# UPF0358 protein LCA_1078 and a nanobody: a study of interface mutations

The target is UPF0358 protein LCA_1078 from Latilactobacillus.

Target sequence: MMIKQETIGYMTLKSDAAKIEALLTKQFDALCLSQCPIIEEIIDTQLFGFTKEVDFAKRVRLISDQEGSQLVNELETRINQLYLEIYQTQAQNEVHRN

Starting nanobody, the first parent sequence: QVQLVESGGGLVQAGGSLRLSCAVSGRTTNFFATGWFRQAPGKEREFVAGINLIRGTTYVADSAKGRFTISRDNAKNSVYLQMDSLKPEDTALYYCAASNFVGTGPERLGRRANYWGQGTQVTVSS

Modelled complex:
Amino acid sequence: MMIKQETIGYMTLKSDAAKIEALLTKQFDALCLSQCPIIEEIIDTQLFGFTKEVDFAKRVRLISDQEGSQLVNELETRINQLYLEIYQTQAQNEVHRN
Amino acid sequence: QVQLVESGGGLVQAGGSLRLSCAVSGRTTNFFATGWFRQAPGKEREFVAGINLIRGTTYVADSAKGRFTISRDNAKNSVYLQMDSLKPEDTALYYCAASNFVGTGPERLGRRANYWGQGTQVTVSS
Repeated sequence: MMIKQETIGYMTLKSDAAKIEALLTKQFDALCLSQCPIIEEIIDTQLFGFTKEVDFAKRVRLISDQEGSQLVNELETRINQLYLEIYQTQAQNEVHRN
Repeated sequence: QVQLVESGGGLVQAGGSLRLSCAVSGRTTNFFATGWFRQAPGKEREFVAGINLIRGTTYVADSAKGRFTISRDNAKNSVYLQMDSLKPEDTALYYCAASNFVGTGPERLGRRANYWGQGTQVTVSS
């Protein structure tokens, strides 16, 4: 019973993290990252919402503190990687247009 | 281990200038924002200036606007705070801080900074 609840909580939060990743990927592709002053605010807002979900799940013991930290760190790492990849591609395209 | 090492503090007369440096030493991590905070005795730590290390966007607190300038040197992995027209109320311990999360705009560094230096003292005499 407890193992099922922890698995459900953890897997639901992983699914929510994946949705945030997909949303940010589309937003990064649609924006000129070198010229968009609000991009950090967009990213920060999405992560803040996720961290509040995780904090709630920890308080009600659906996940452990370690699982919560892992979920947040994993999403942060993915967001960083996505941003840098798209930013580098955009910078490369600007150099070639010269 | 990643360390932020501040330098350039000291004693200066009011109206003078100082340039603080923040160097990253040790194992490299991707920092996305770096900036400066200060704390005077008996006061809360306050944000001074920040820079986004990818886009180069800067933000300077109202108390320092027009007097302080933040900049970077990517080749040296360093960030600088040029402080001009110094006033006695600028006397404080100045800390370098950084964030390894790309969602950290310079204005949000106070909430997101997760690496801190040990500080460099700035004393402005009247």

Structures and effects here are all computed, not measured: each mutation was judged by comparing how a structure prediction model scores the interfaces.

1. The first mutant carries T29S in CDR1 and I54V in CDR2. In the parent sequence, T29 has no steady contact with the target, while I54 packs against Y87 on a target helix. The mutant underperforms in silico, so the parent sequence is kept. S29 still touches nothing steadily. V54 reaches Y83, L84 and Y87, and its backbone hydrogen-bonds to Y87; F32 and N52 also gain contacts with Y83. These added contacts do not explain the loss.

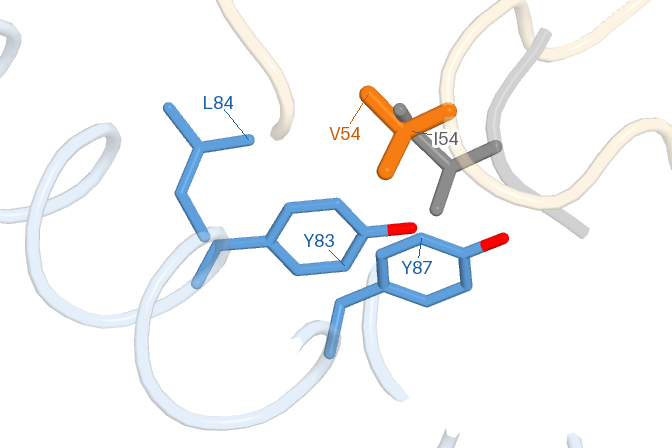
Close-up of I54V, with the old side chain in gray, the new one in orange and target residues Y83, L84 and Y87 in blue. Each close-up shows one of several predicted models, with close polar atoms joined by dashes; only those that persist from model to model count as bonds in the text.

2. I54V returns, now beside R55I. Both positions are in CDR2: I54 packs on the target's Y87, and R55 forms a salt bridge with the target's E40. The pair is predicted to be harmful, and the parent sequence stands. The model does not place either new side chain with confidence. Isoleucine has no charge to offer E40, which may account for part of the loss.

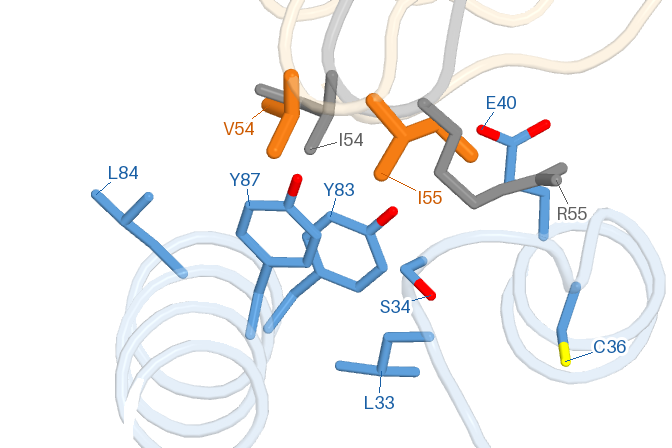
Close-up of R55I and I54V near target residues E40, Y83, L84 and Y87.

3. Here R55Y is combined with G103R. R55 pairs with the target's E40; G103, in CDR3, makes only slight contact with the target's E40, I43 and D44. The mutant is predicted to be strongly deleterious, leaving the parent sequence in place. Neither new residue settles into a reliable position. Tyrosine can hydrogen-bond but lacks arginine's positive charge, and the arginine at 103 may be too bulky where glycine had no side chain.

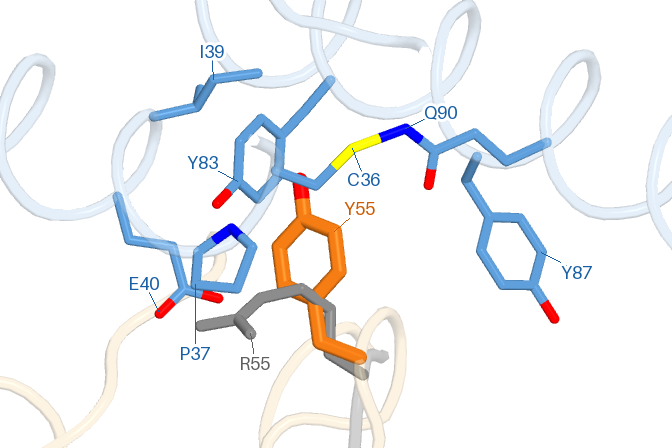
Close-up of R55Y near target residues P37, E40, Y83 and Y87.

4. Two CDR3 mutations come next, G103I and A113V. G103 lies lightly against the target's E40, I43 and D44, and A113 has no steady contact. This mutant underperforms the parent sequence in silico and is not carried forward. I103 keeps only a slight contact with E40, and V113 still has none. Elsewhere, N52 and R55 gain contacts with Y83 and I54 gains L84, while V102 loses I79. The contacts give no clear reason for the result.

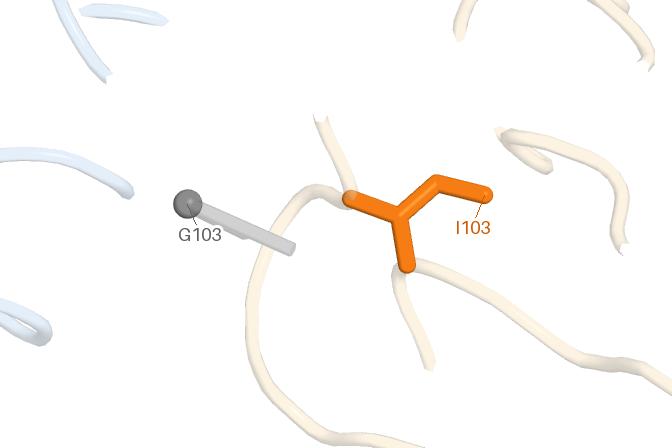
Close-up of G103I, with the old binder laid onto the new pose; no target residue is close enough to be drawn.

5. N30Y in CDR1 accompanies I54F in CDR2. N30 just grazes the target's L84, and I54 packs on Y87. The prediction is strongly harmful, and the parent sequence remains. Both new aromatic side chains are modelled without confidence. One possibility is that they are too large for the space available, though the pair does not show which matters more.

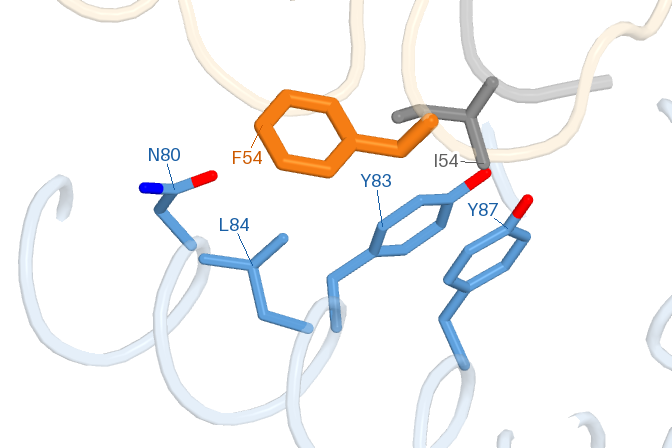
Close-up of I54F near target residues N80, Y83, L84 and Y87.

6. I54F appears again, this time with F101L in CDR3. I54 packs on Y87, whereas F101 packs against the target's I43, L47, E76 and I79. In silico the mutant falls far below the parent sequence, which is retained. The positions of F54 and L101 are both uncertain. Leucine is nonpolar but smaller than phenylalanine and not aromatic, so it may fill the space among these residues less well.

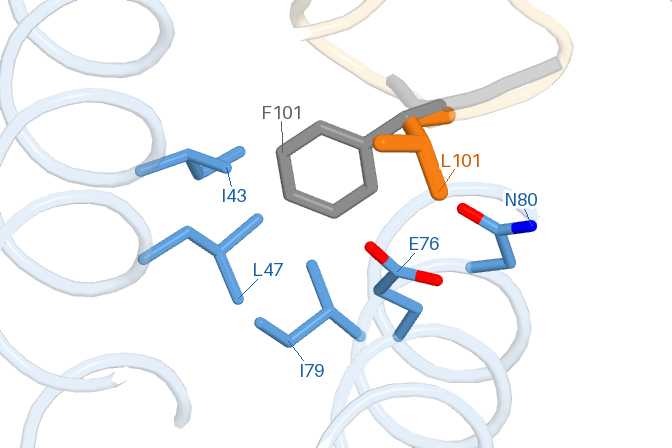
Close-up of F101L near target residues I43, L47, E76, I79 and N80.

7. R55K is paired with N100S in CDR3. R55 forms its salt bridge with E40, and the backbone of N100 hydrogen-bonds to the target's N80. The pair is predicted to be deleterious, so the parent sequence does not change. Neither replacement is placed reliably. Lysine keeps the positive charge, so charge alone may not be enough at position 55; arginine can form more hydrogen bonds.

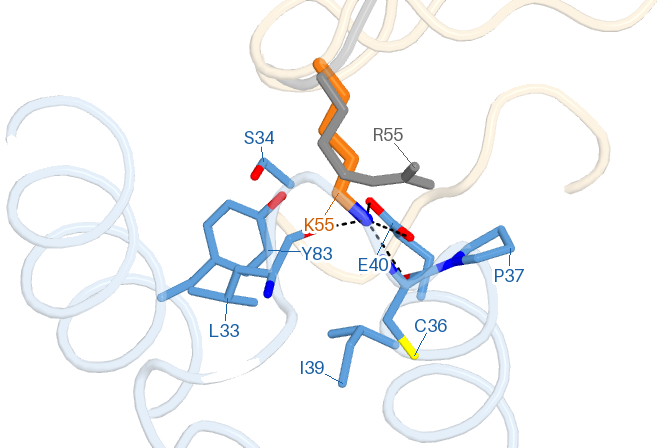
Close-up of R55K near target residues P37, I39, E40 and Y83.

8. This mutant combines R55N with R112L. Both arginines form salt bridges in the parent sequence, R55 with the target's E40 and R112, in CDR3, with its D44. The change is predicted to be very harmful, and the parent sequence holds. The model is unsure of both new side chains. Since asparagine and leucine are uncharged, losing two attractions to acidic residues is a likely cause.

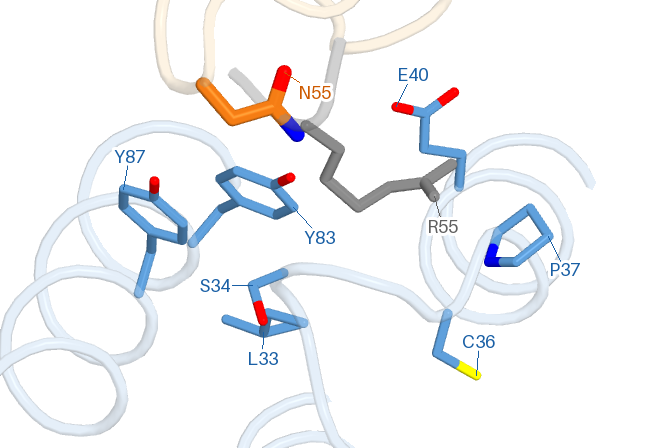
Close-up of R55N near target residues P37, E40, Y83 and Y87.

9. The same two positions change again, as R55T and R112A. The contacts at stake are again the salt bridges to E40 and D44. The mutant underperforms in silico, though less severely than the previous one, and the parent sequence carries on. T55 and A112 both lack a confident position. Each is small and uncharged, so neither can replace an arginine's salt bridge.

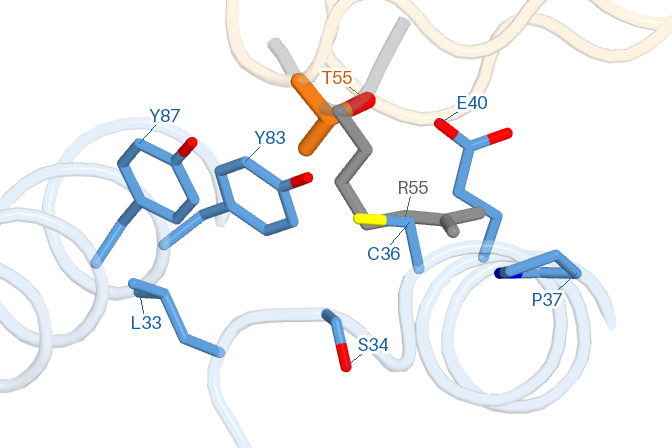
Close-up of R55T near target residues P37, E40, Y83 and Y87.

10. Two neighbours in CDR3 change together: F101Y and V102I. F101 packs on I43, L47, E76 and I79; V102 packs on I43, I79, N80 and Y83, and its backbone hydrogen-bonds to N80. The pair is predicted to be strongly deleterious, and the parent sequence is kept. Neither new side chain is confidently placed. Tyrosine's hydroxyl may sit poorly among largely nonpolar neighbours, but V102I could also contribute.

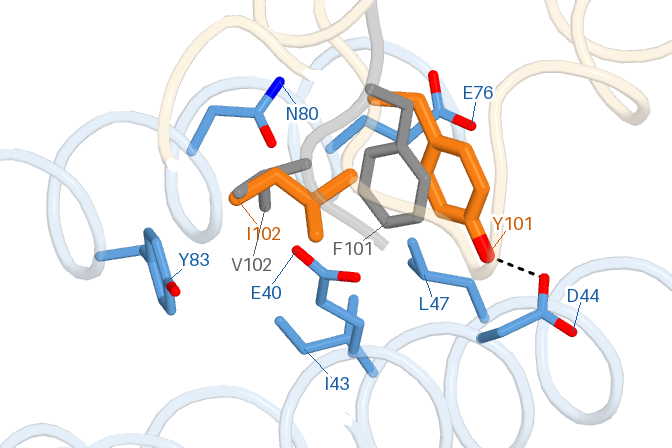
Close-up of V102I and F101Y near target residues I43, D44, L47, E76, N80 and Y83.

11. G103R is tried once more, now with R111S. G103 makes slight contact with E40, I43 and D44, and R111 forms a salt bridge with D44. The outcome is a large predicted loss, and the parent sequence is unchanged. Confidence is lacking for both R103 and S111. Serine cannot keep the charge pairing with D44, and the arginine at 103 does not appear to make up for it.

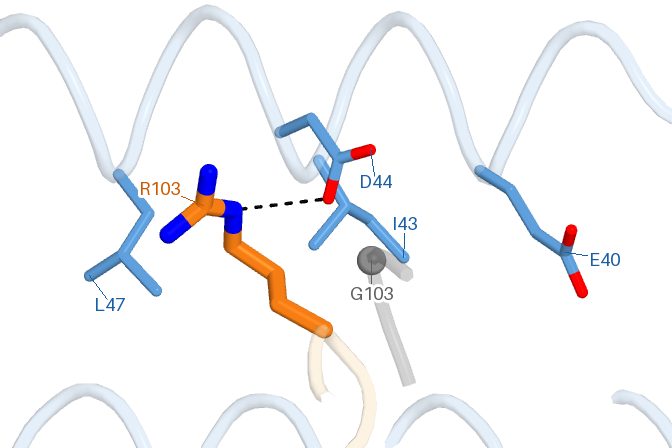
Close-up of G103R near target residues E40, I43, D44 and L47.

12. N52G in CDR2 joins R108E in CDR3. N52 hydrogen-bonds to E40, while R108 packs on and forms salt bridges with the target's E41 and D44. The mutant is predicted to be severely harmful, so the parent sequence persists. Neither G52 nor E108 has a dependable position. Glutamate's negative charge would probably repel the acidic E41 and D44, and glycine has no side chain with which to hydrogen-bond.

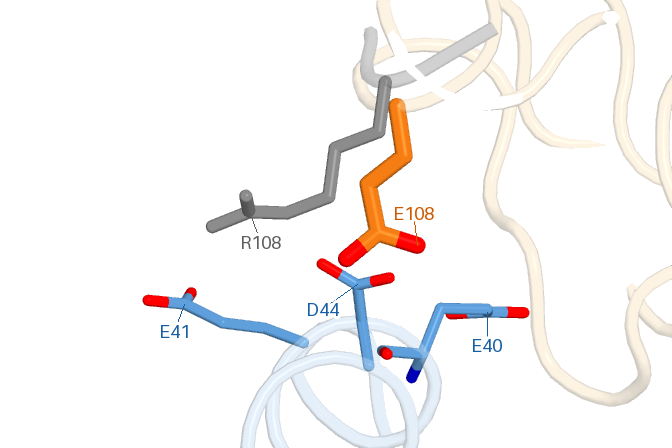
Close-up of R108E, laid onto the earlier design's pose, near target residues E40, E41 and D44.

13. Two positively charged residues enter CDR3 through F101R and G103K. F101 packs on I43, L47, E76 and I79, and G103 lightly touches E40, I43 and D44. In silico the mutant performs far worse than the parent sequence, which stays. Both side chains are modelled uncertainly. Although acidic residues are nearby, placing a charge among I43, L47 and I79 is probably costly.

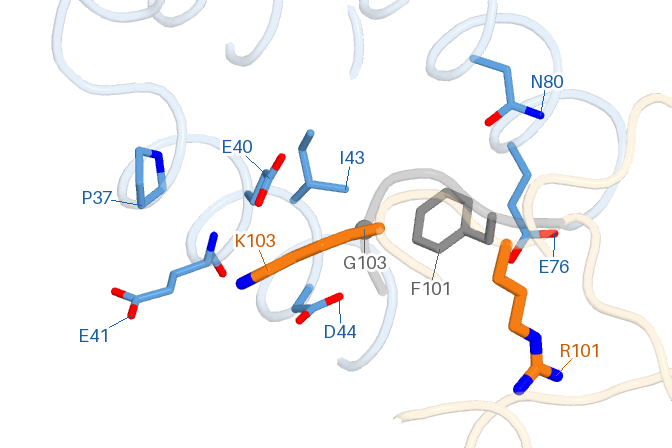
Close-up of G103K and F101R near target residues E40, I43, D44, E76 and N80.

14. F32R in CDR1 is combined with F101I. F32 packs on the target's N80 and L84; F101 packs on I43, L47, E76 and I79. The pair is predicted to be highly deleterious and is dropped in favour of the parent sequence. Neither R32 nor I101 is placed with confidence. Both mutations remove an aromatic ring from a packed position, which may explain the loss.

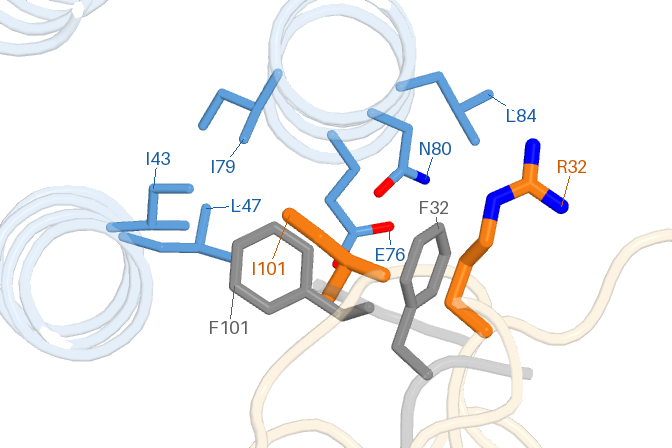
Close-up of F101I and F32R near target residues I43, L47, E76, I79, N80 and L84.

15. F32Y is paired with N100S. F32 packs on N80 and L84, and N100 hydrogen-bonds to N80 through its backbone. The mutant outperforms in silico and becomes the parent sequence. Y32 still packs on L84, and the backbone of S100 keeps the bond to N80. The pose shifts: N52 exchanges E40 for Y83, I54 gains L84, R55 gains Y83, and V102 loses I43 and I79. Tyrosine keeps the aromatic ring, but neither mutation can be credited alone.

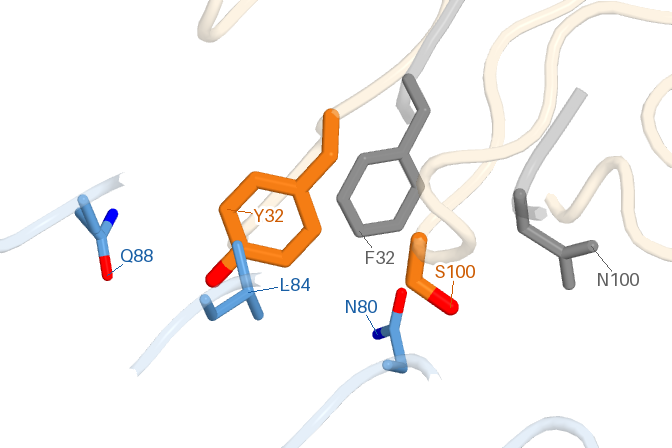
Close-up of F32Y and N100S near target residues N80, L84 and Q88.

16. Built on that new parent sequence, this mutant carries F31I in CDR1 and R112Y in CDR3. F31 has no steady contact; R112 now hydrogen-bonds to the target's N73 and packs on and forms a salt bridge with E76. The pair is predicted to be beneficial, and it becomes the parent sequence in turn. I31 still touches nothing steadily, while Y112 hydrogen-bonds to D44 and packs on D44 and L47. The pose shifts again: V102 regains I79 and N80 and R108 packs on D44, while N52 and R55 lose Y83 and I54 loses L84. Tyrosine's mix of ring and hydroxyl may suit this mixed surface.

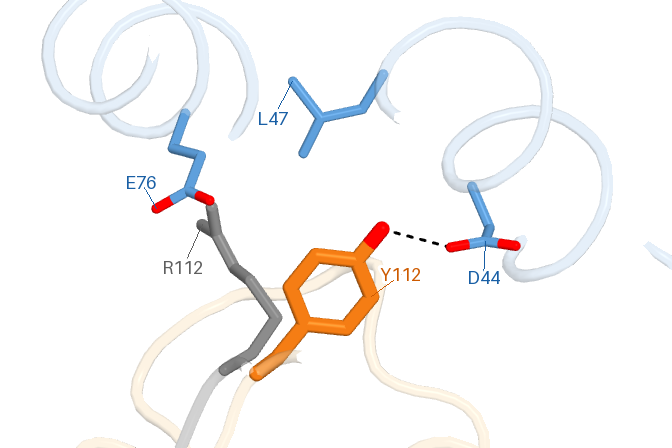
Close-up of R112Y, with the old binder laid onto the new pose, near target residues D44, L47 and E76.

17. F101L returns in the new parent sequence, together with R111Y. F101 packs on I43, L47, E76 and I79; R111 forms a salt bridge with D44 and packs on F48. The mutant is predicted to be strongly harmful, and the parent sequence is retained. Both replacements lack a confident position. A smaller, non-aromatic side chain at 101 and a lost charge at 111 are plausible causes that this pair cannot separate.

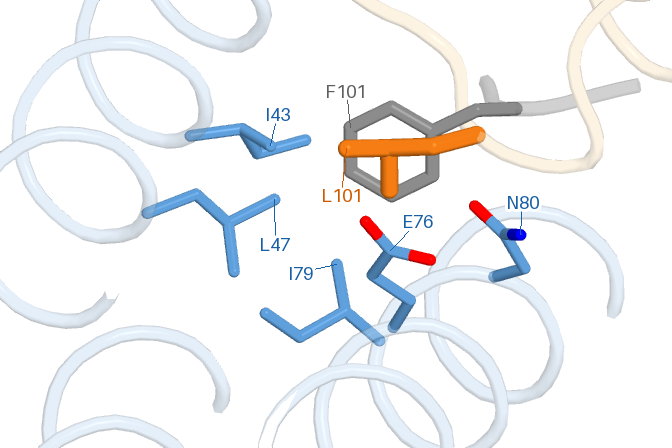
Close-up of F101L near target residues I43, L47, E76, I79 and N80.

The best design is therefore mutant 16, with F31I, F32Y, N100S and R112Y. It is predicted to be far better than the starting nanobody, with moderate confidence in its interface.

Final nanobody sequence: QVQLVESGGGLVQAGGSLRLSCAVSGRTTNIYATGWFRQAPGKEREFVAGINLIRGTTYVADSAKGRFTISRDNAKNSVYLQMDSLKPEDTALYYCAASSFVGTGPERLGRYANYWGQGTQVTVSS

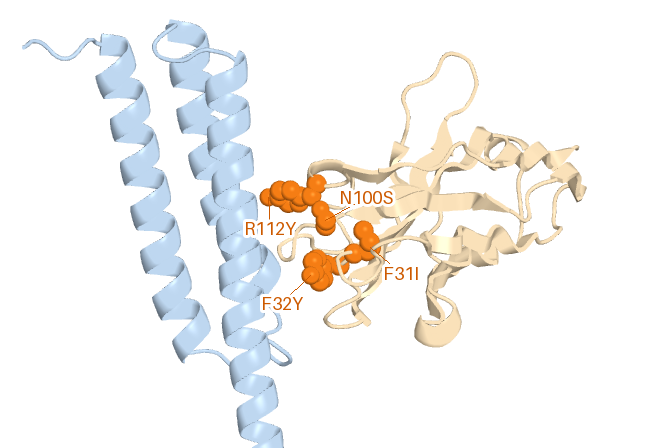
The whole final complex, with the target in pale blue, the binder in pale orange and the side chains that differ from the start as orange spheres.

What this target wants from a binder, as far as the predictions go, is a nonpolar centre ringed by positive charge. At the centre, they favor phenylalanine at binder position 101, against the target's I43, L47, E76 and I79; leucine, isoleucine, tyrosine and arginine there all came with large losses, though always beside another mutation. V102 adds packing and a backbone bond to N80. At the edges, arginines at 55, 108 and 111 face the acidic E40 and D44. No replacement tried at these positions helped, not even lysine at 55, and reversing the charge at 108 looks especially unwise.

An aromatic residue is favored at 32, and tyrosine suits 112 in the final design. Isoleucine at 54 and glycine at 103 are best left alone. Position 100 seems to work through its backbone, so serine is acceptable there in the improved designs. Because every mutant carried two mutations, these lessons about single positions remain tentative, and whether the final nanobody really binds is unknown.